User: The target is an 8-oxo-dGTP diphosphatase from Spirochaetota, and the binder is a nanobody, numbered sequentially.

Target: MNQSIAGIVYTDGKFLVGRRLPGGQMGGRWEFPGGKVEPGETPEQTIVREFREEFALAAEPGECITTVHFENNAGPVVLYAYRVFLSHDEKVTLSEHTDLAWETIDAVEALDLVNSDRLLIPALRKWCLNEPDC

Starting nanobody: EVQLVESGGGLVQAGGSLRLSCAASGRLPSNLYMGWFRQAPGKERTFVARIIWGAGNTYYADSVKGRFTISRDNAKNTVYLQMNSLKPEDTAIYYCAAWAFTLDFTYKYYWGQGTQVTVSS

Backbone model:
Amino acid sequence: MNQSIAGIVYTDGKFLVGRRLPGGQMGGRWEFPGGKVEPGETPEQTIVREFREEFALAAEPGECITTVHFENNAGPVVLYAYRVFLSHDEKVTLSEHTDLAWETIDAVEALDLVNSDRLLIPALRKWCLNEPDC
Amino acid sequence: EVQLVESGGGLVQAGGSLRLSCAASGRLPSNLYMGWFRQAPGKERTFVARIIWGAGNTYYADSVKGRFTISRDNAKNTVYLQMNSLKPEDTAIYYCAAWAFTLDFTYKYYWGQGTQVTVSS
Repeated sequence: MNQSIAGIVYTDGKFLVGRRLPGGQMGGRWEFPGGKVEPGETPEQTIVREFREEFALAAEPGECITTVHFENNAGPVVLYAYRVFLSHDEKVTLSEHTDLAWETIDAVEALDLVNSDRLLIPALRKWCLNEPDC
Repeated sequence: EVQLVESGGGLVQAGGSLRLSCAASGRLPSNLYMGWFRQAPGKERTFVARIIWGAGNTYYADSVKGRFTISRDNAKNTVYLQMNSLKPEDTAIYYCAAWAFTLDFTYKYYWGQGTQVTVSS
């Protein structure tokens, strides 16, 4: 069973999303930052590694908001959406995305999202209602 | 806008304890960091401890680990710093702070007025 993480960074009523590099099946689409869980890693360790690698940012994982299942060319995948807290005032460096954006949940839903991340929207909308800025 | 009011400072003998409180205004977002900094006479303000409001994760400066405990009471919108085994080196003005990550990838800080802690030998 392949495992993937979507990191949910939320502040001021908005979610952080990134636009994938061109190329490939989902190139140029938007996604929540994240990646595959490597052998020997926990989802929490994956979050810390992926944010460091993709953005040069320090990240502290929080709760698992939701779990969804989908299938890709390599077979079934479980996707964990984890809350992520950014911990340091650092310059963001992009290595795997062309753009970053901060969007409300409605604006995120309207983006050209990768297919798997669209599955997260109902749970994130419900989760967001617990925040004062949602 | 978050307003912060500290209390609980005072004079205490070395080895003693104090508990600081920081009451915050309004409904706090879950990603808000809350914590304590301190400033000794003639020195720079330095980090002591913080807690993530929604998640409860804590982090401490090395100089206070094992002696200080930060906690929160969500119902009272209040953060506490329990300071045990106090040393003269802990003498400082203690400032409550709240901060959050902003949309431009920096922190915005809110500060309390400070409360004096004096540890006599």

Where is the site?

Reply: It spans target strands bearing Thr11, Glu60, Phe85, Leu86 and Trp102, the Ser87–Asp89 loop, and the tail around Glu131. All structures and binding outcomes here are predicted, and none are measured.

User: In the binder's CDR3, Phe105 nestles among target Leu16, Leu57, Leu86, Val92, Leu100 and Trp102. Tyr107 lies against target Ser87–Asp89, hydrogen-bonding to the Leu86–His88 backbone. How do F105I and Y107F together affect the favourability of binding?

Reply: It drops sharply in the prediction. No reliable pose emerges, so neither mutation can be singled out.

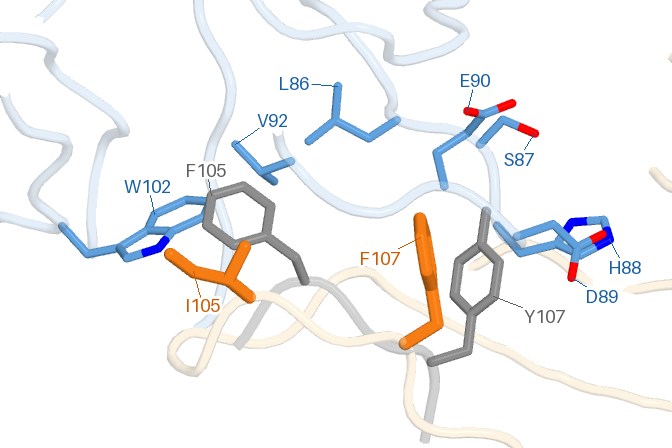
F105I and Y107F near target Leu86–Glu90, Val92 and Trp102, with old side chains gray, new ones orange and target residues blue. Here and below, any dashes link polar atoms that lie close in one sampled model; some don't hold up in repeat predictions, and the text doesn't count them.

User: CDR2's Ile52 touches target Phe85. Does I52V with Y107I, at that same tyrosine, make a better binder?

Reply: No, a far poorer one is predicted. Both side chains shrink, possibly losing packing, but the placement is too uncertain to tell.

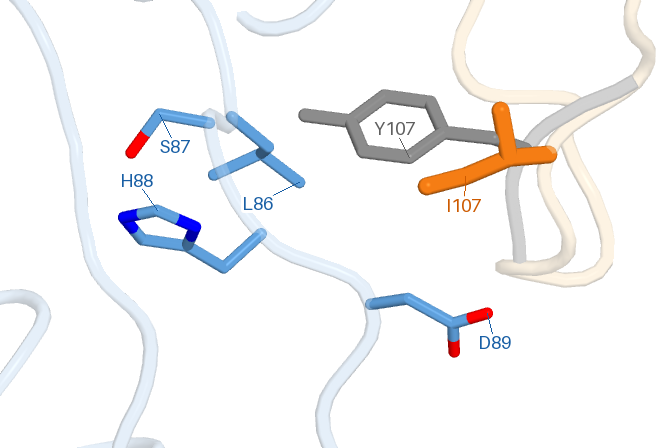
Y107I, overlaid on the earlier pose, beside target Leu86–Asp89.

User: CDR1's Arg27 touches target Pro132 and hydrogen-bonds to the Asn130 backbone. Does R27Y hold on as well?

Reply: No, its modelled hold is weaker. Tyrosine keeps the Pro132 contact, but that hydrogen bond disappears, as does one from binder Ser30's backbone to target Glu131, probably loosening this edge.

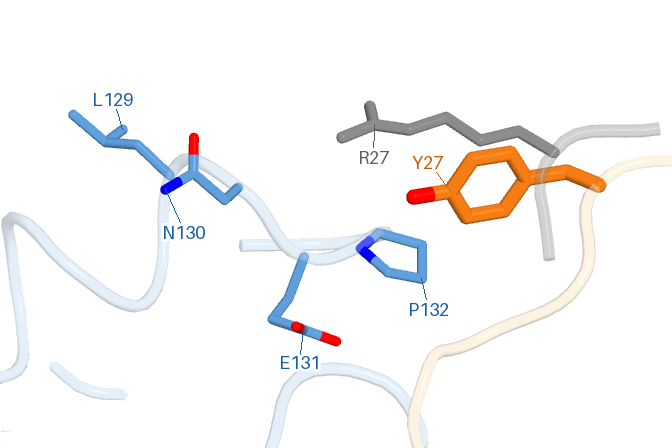
R27Y beside target Leu129–Pro132.

User: CDR3's Phe101 rests on target Leu86, its backbone bonding to Thr11. Is F101D with Y107N, at the loop-binding tyrosine, tighter or looser?

Reply: Much looser, by prediction, with no dependable pose. Replacing two rings with small polar groups may sacrifice too much packing.

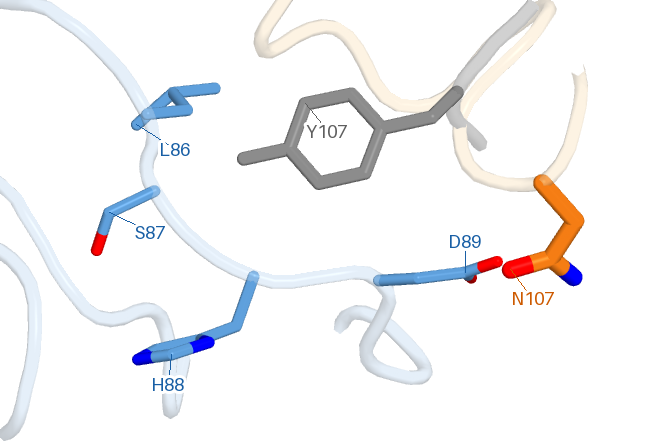
Y107N, overlaid on the earlier pose, beside target Leu86–Asp89.

User: CDR2's Arg50 forms a salt bridge with target Glu60. CDR3's Leu103 touches target Asp12 and Trp102, bonding to the latter through its backbone. What do R50Y and L103K do to binding?

Reply: It becomes far less favourable, as computed, and no convincing complex forms. Losing the charge pair or putting charge into a packing position could each be responsible.

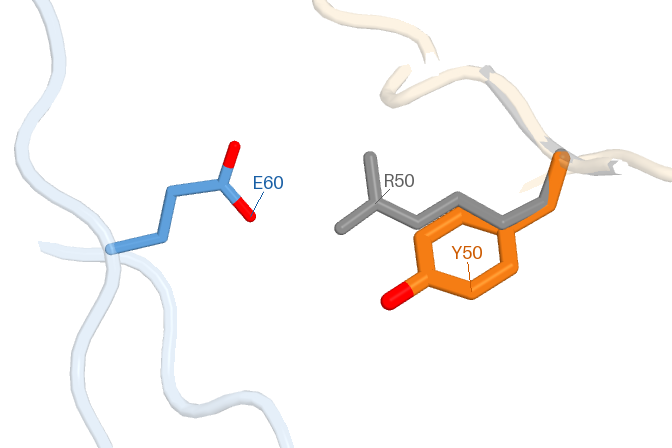
R50Y, overlaid on the earlier pose, near target Glu60.

User: CDR2's Gly54 has no steady contact, while Tyr107 bonds to the target loop's backbone. Does G54R with Y107F improve on the running best?

Reply: Yes, it is predicted to bind better and becomes the running best. Arg54 pairs with target Glu131, and Phe107 keeps the loop packing without the hydrogen bonds. Binder Arg27 also shifts to pair with target Asp133. The acidic tail plausibly welcomes positive charge, though this design cannot divide the credit.

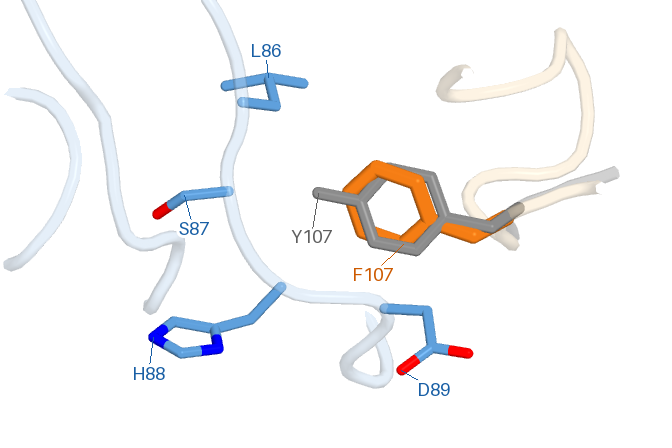
Y107F beside target Leu86–Asp89.

User: CDR1's Tyr33 touches target Ser87 and hydrogen-bonds to the Leu86 backbone. Does Y33F hold on as well?

Reply: Yes, and even better in the model, so it carries forward. The ring contacts target Phe85 and Ser87. Perhaps the hydroxyl's bond never repaid the cost of shedding its water.

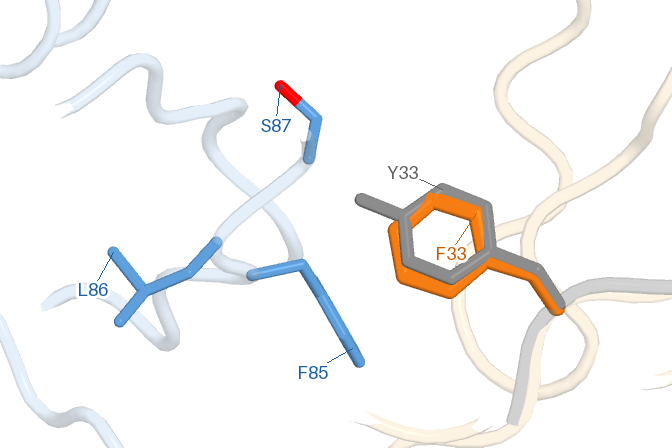
Y33F beside target Phe85–Ser87.

User: Phe105 still sits in the target's hydrophobic cluster. Is F105L tighter or looser?

Reply: Looser, according to the prediction. Leucine reaches only target Leu100 and Trp102, suggesting it is too small to fill the pocket.

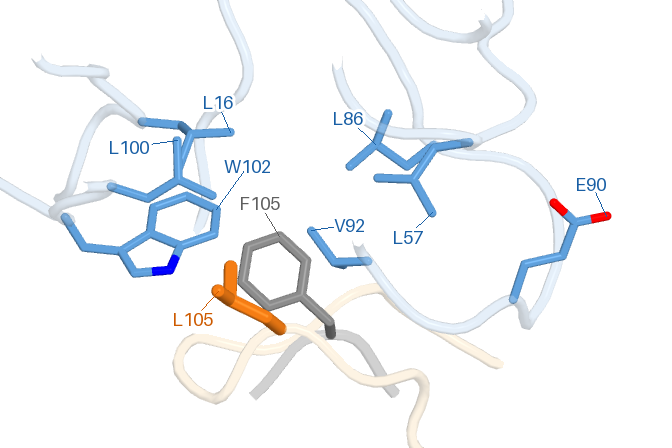
F105L among target Leu16, Leu57, Leu86, Val92, Leu100 and Trp102.

User: CDR1's Ser30 touches target Tyr10 and Pro132 and hydrogen-bonds to Arg83 and Glu131. How does S30R affect binding?

Reply: Computed favourability falls steeply. Arginine contacts target Trp127 and pairs with Glu131, but loses serine's hydrogen bonds and approaches the positive Arg83. Repulsion and bulk probably outweigh the new salt bridge.

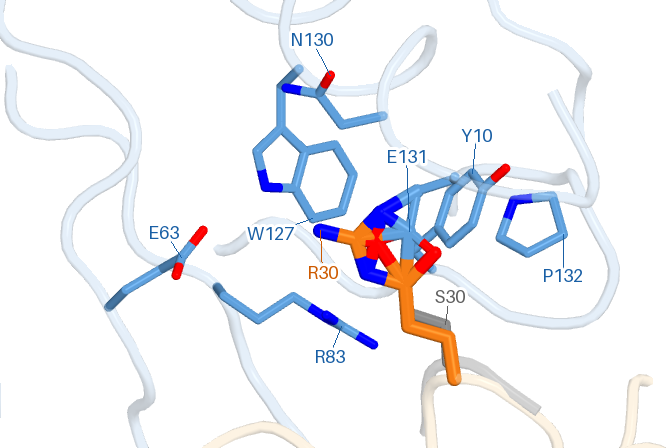
S30R near target Tyr10, Arg83, Trp127 and Glu131.

User: Ile52 now touches target Glu60 and Phe85, while CDR2's Asn57 hydrogen-bonds to target Glu60 and the Pro61 backbone. Does I52F with N57Y make a better binder?

Reply: No, it is expected to be much poorer. No trustworthy pose appears, though two added rings may simply crowd this strand.

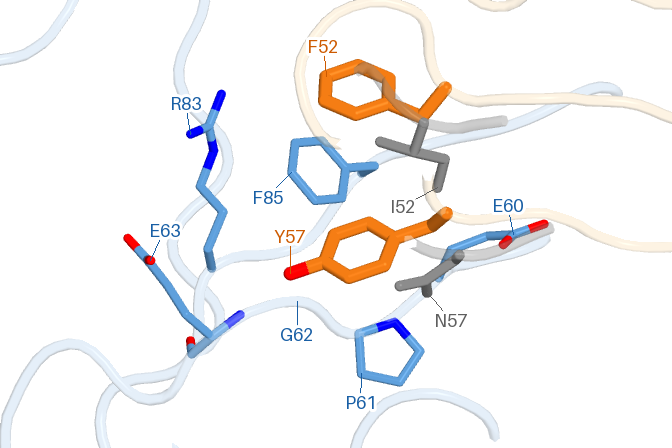
I52F and N57Y near target Glu60–Glu63, Arg83 and Phe85.

User: Arg54 pairs with target Glu131, and Asn57 has those same bonds. Does R54I with N57R hold on as well?

Reply: No, its predicted hold is far weaker. Ile54 meets target Phe85 but forfeits the salt bridge, and Arg57 bonds only to the Pro61 backbone. Losing the links to both target glutamates is the likely cost.

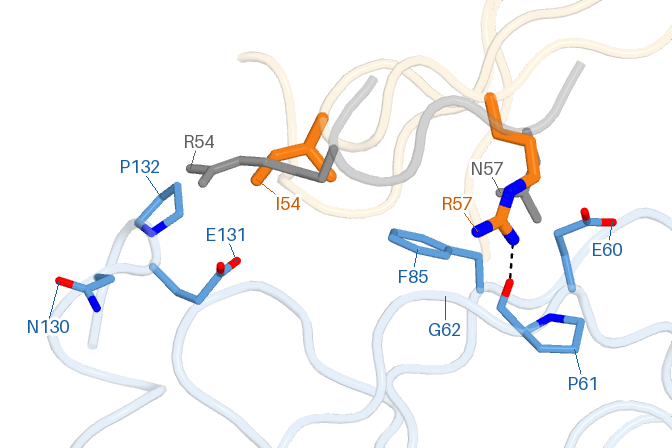
R54I and N57R near target Glu60, Pro61, Phe85 and Glu131.

User: Phe33 lies against target Phe85 and Ser87. Is F33L tighter or looser?

Reply: Looser in the model. Leucine touches only Ser87. Since tyrosine also trails phenylalanine here, a plain ring seems to fit best.

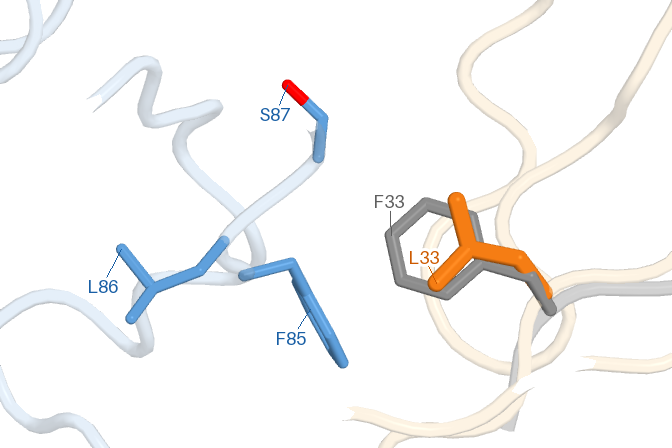
F33L beside target Phe85–Ser87.

User: Phe107 rests along target Ser87–Asp89. How does the reversal F107Y affect binding?

Reply: Predicted favourability goes down, although the hydrogen bonds to the target backbone return. This isolates a preference for phenylalanine that the contacts alone don't explain. Burying the hydroxyl may cost more than its bonds supply.

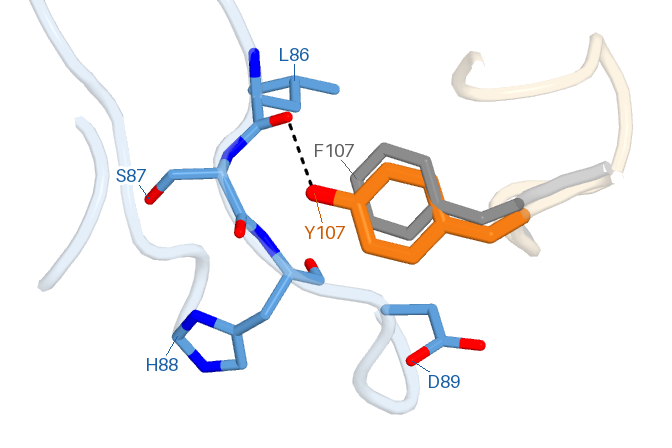
F107Y beside target Leu86–Asp89.

User: Arg27 now pairs with target Asp133, and Phe101 touches target Leu86. Does R27Y with F101L make a better binder?

Reply: Yes, the prediction makes it the new running best. Tyr27 lies against target Pro132 and Asp133 and hydrogen-bonds to the latter, while Leu101 keeps the Leu86 contact. R27Y alone fared worse earlier, so either the changed surroundings suit it or F101L compensates.

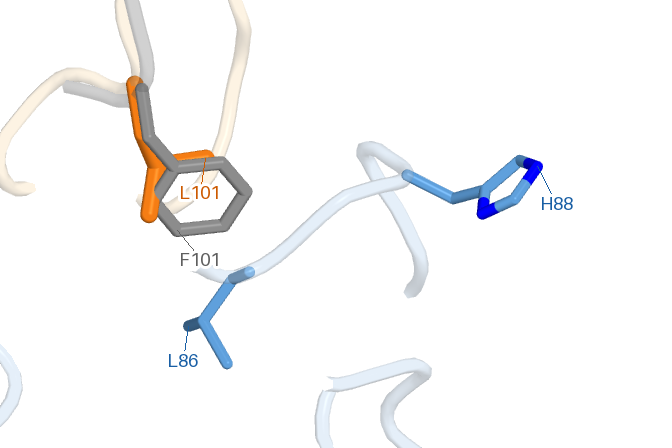
F101L near target Leu86 and His88.

User: CDR2's Ala55 touches target Phe85, and Phe107 lines the Ser87–Asp89 loop. Does A55G with F107I hold on as well?

Reply: No, the computed hold is much weaker. Glycine scarcely reaches Phe85, and isoleucine keeps His88 and Asp89 but loses Ser87. Thinner packing at either spot could explain it.

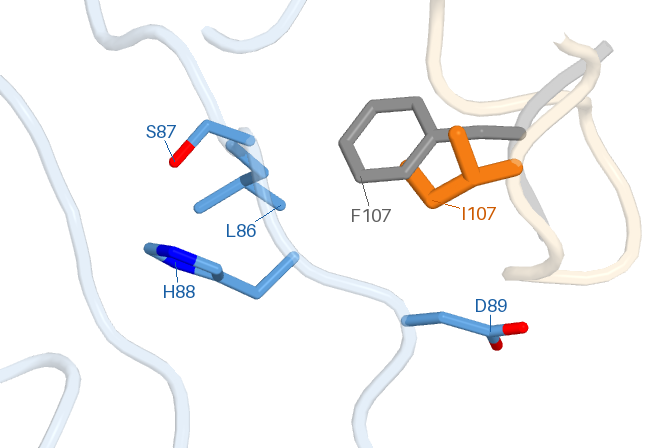
F107I beside target Leu86–Asp89.

User: Tyr27 engages target Pro132 and Asp133, and Ile52 touches target Glu60 and Phe85. Is Y27E with I52L tighter or looser?

Reply: Far looser, as modelled. Glu27 finds no lasting contact, perhaps repelled by the acidic tail. Leu52 keeps isoleucine's partners, though its different shape could also matter.

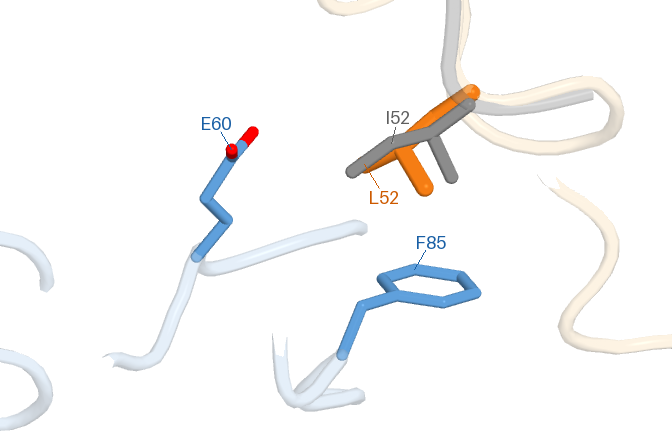
I52L beside target Glu60 and Phe85.

User: Which design is best overall, and what does this target want?

Reply: The best carries R27Y, Y33F, G54R, F101L and Y107F. It has a confidently modelled interface and is predicted to bind far better than the start.

Final nanobody: EVQLVESGGGLVQAGGSLRLSCAASGYLPSNLFMGWFRQAPGKERTFVARIIWRAGNTYYADSVKGRFTISRDNAKNTVYLQMNSLKPEDTAIYYCAAWALTLDFTFKYYWGQGTQVTVSS

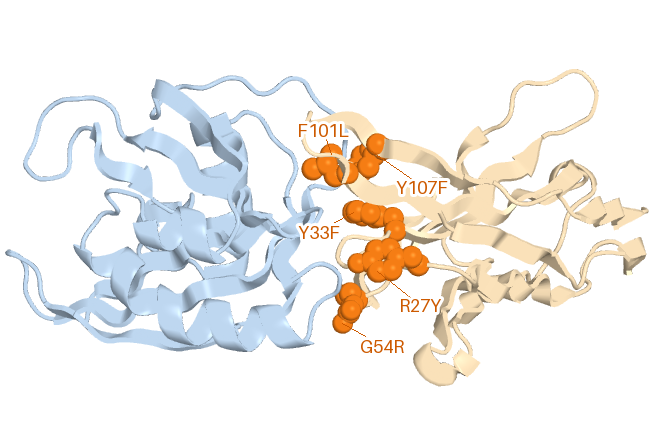
The final complex, with the target pale blue, the binder pale orange and side chains that differ from the start as orange spheres.

The predictions favor phenylalanine at three binder positions: 105 in the target's hydrophobic pocket, 107 along its Ser87–Asp89 loop, and 33 beside its Ser87. They also favor small, polar Ser30 between target Arg83 and Glu131.

Other preferences rest on combined mutations and are less certain. Binder Arg50 and Asn57 serve target Glu60, Arg54 pairs with target Glu131, and Tyr27 meets the target's tail, alongside Leu101 on target Leu86. Nonpolar binder Ile52 and Ala55 cover target Phe85, while Leu103 rests on target Trp102.

The predictions argue against shrinking the three phenylalanines, restoring hydroxyls at 33 or 107, putting arginine near target Arg83 and, more tentatively, bringing negative charge to the acidic tail.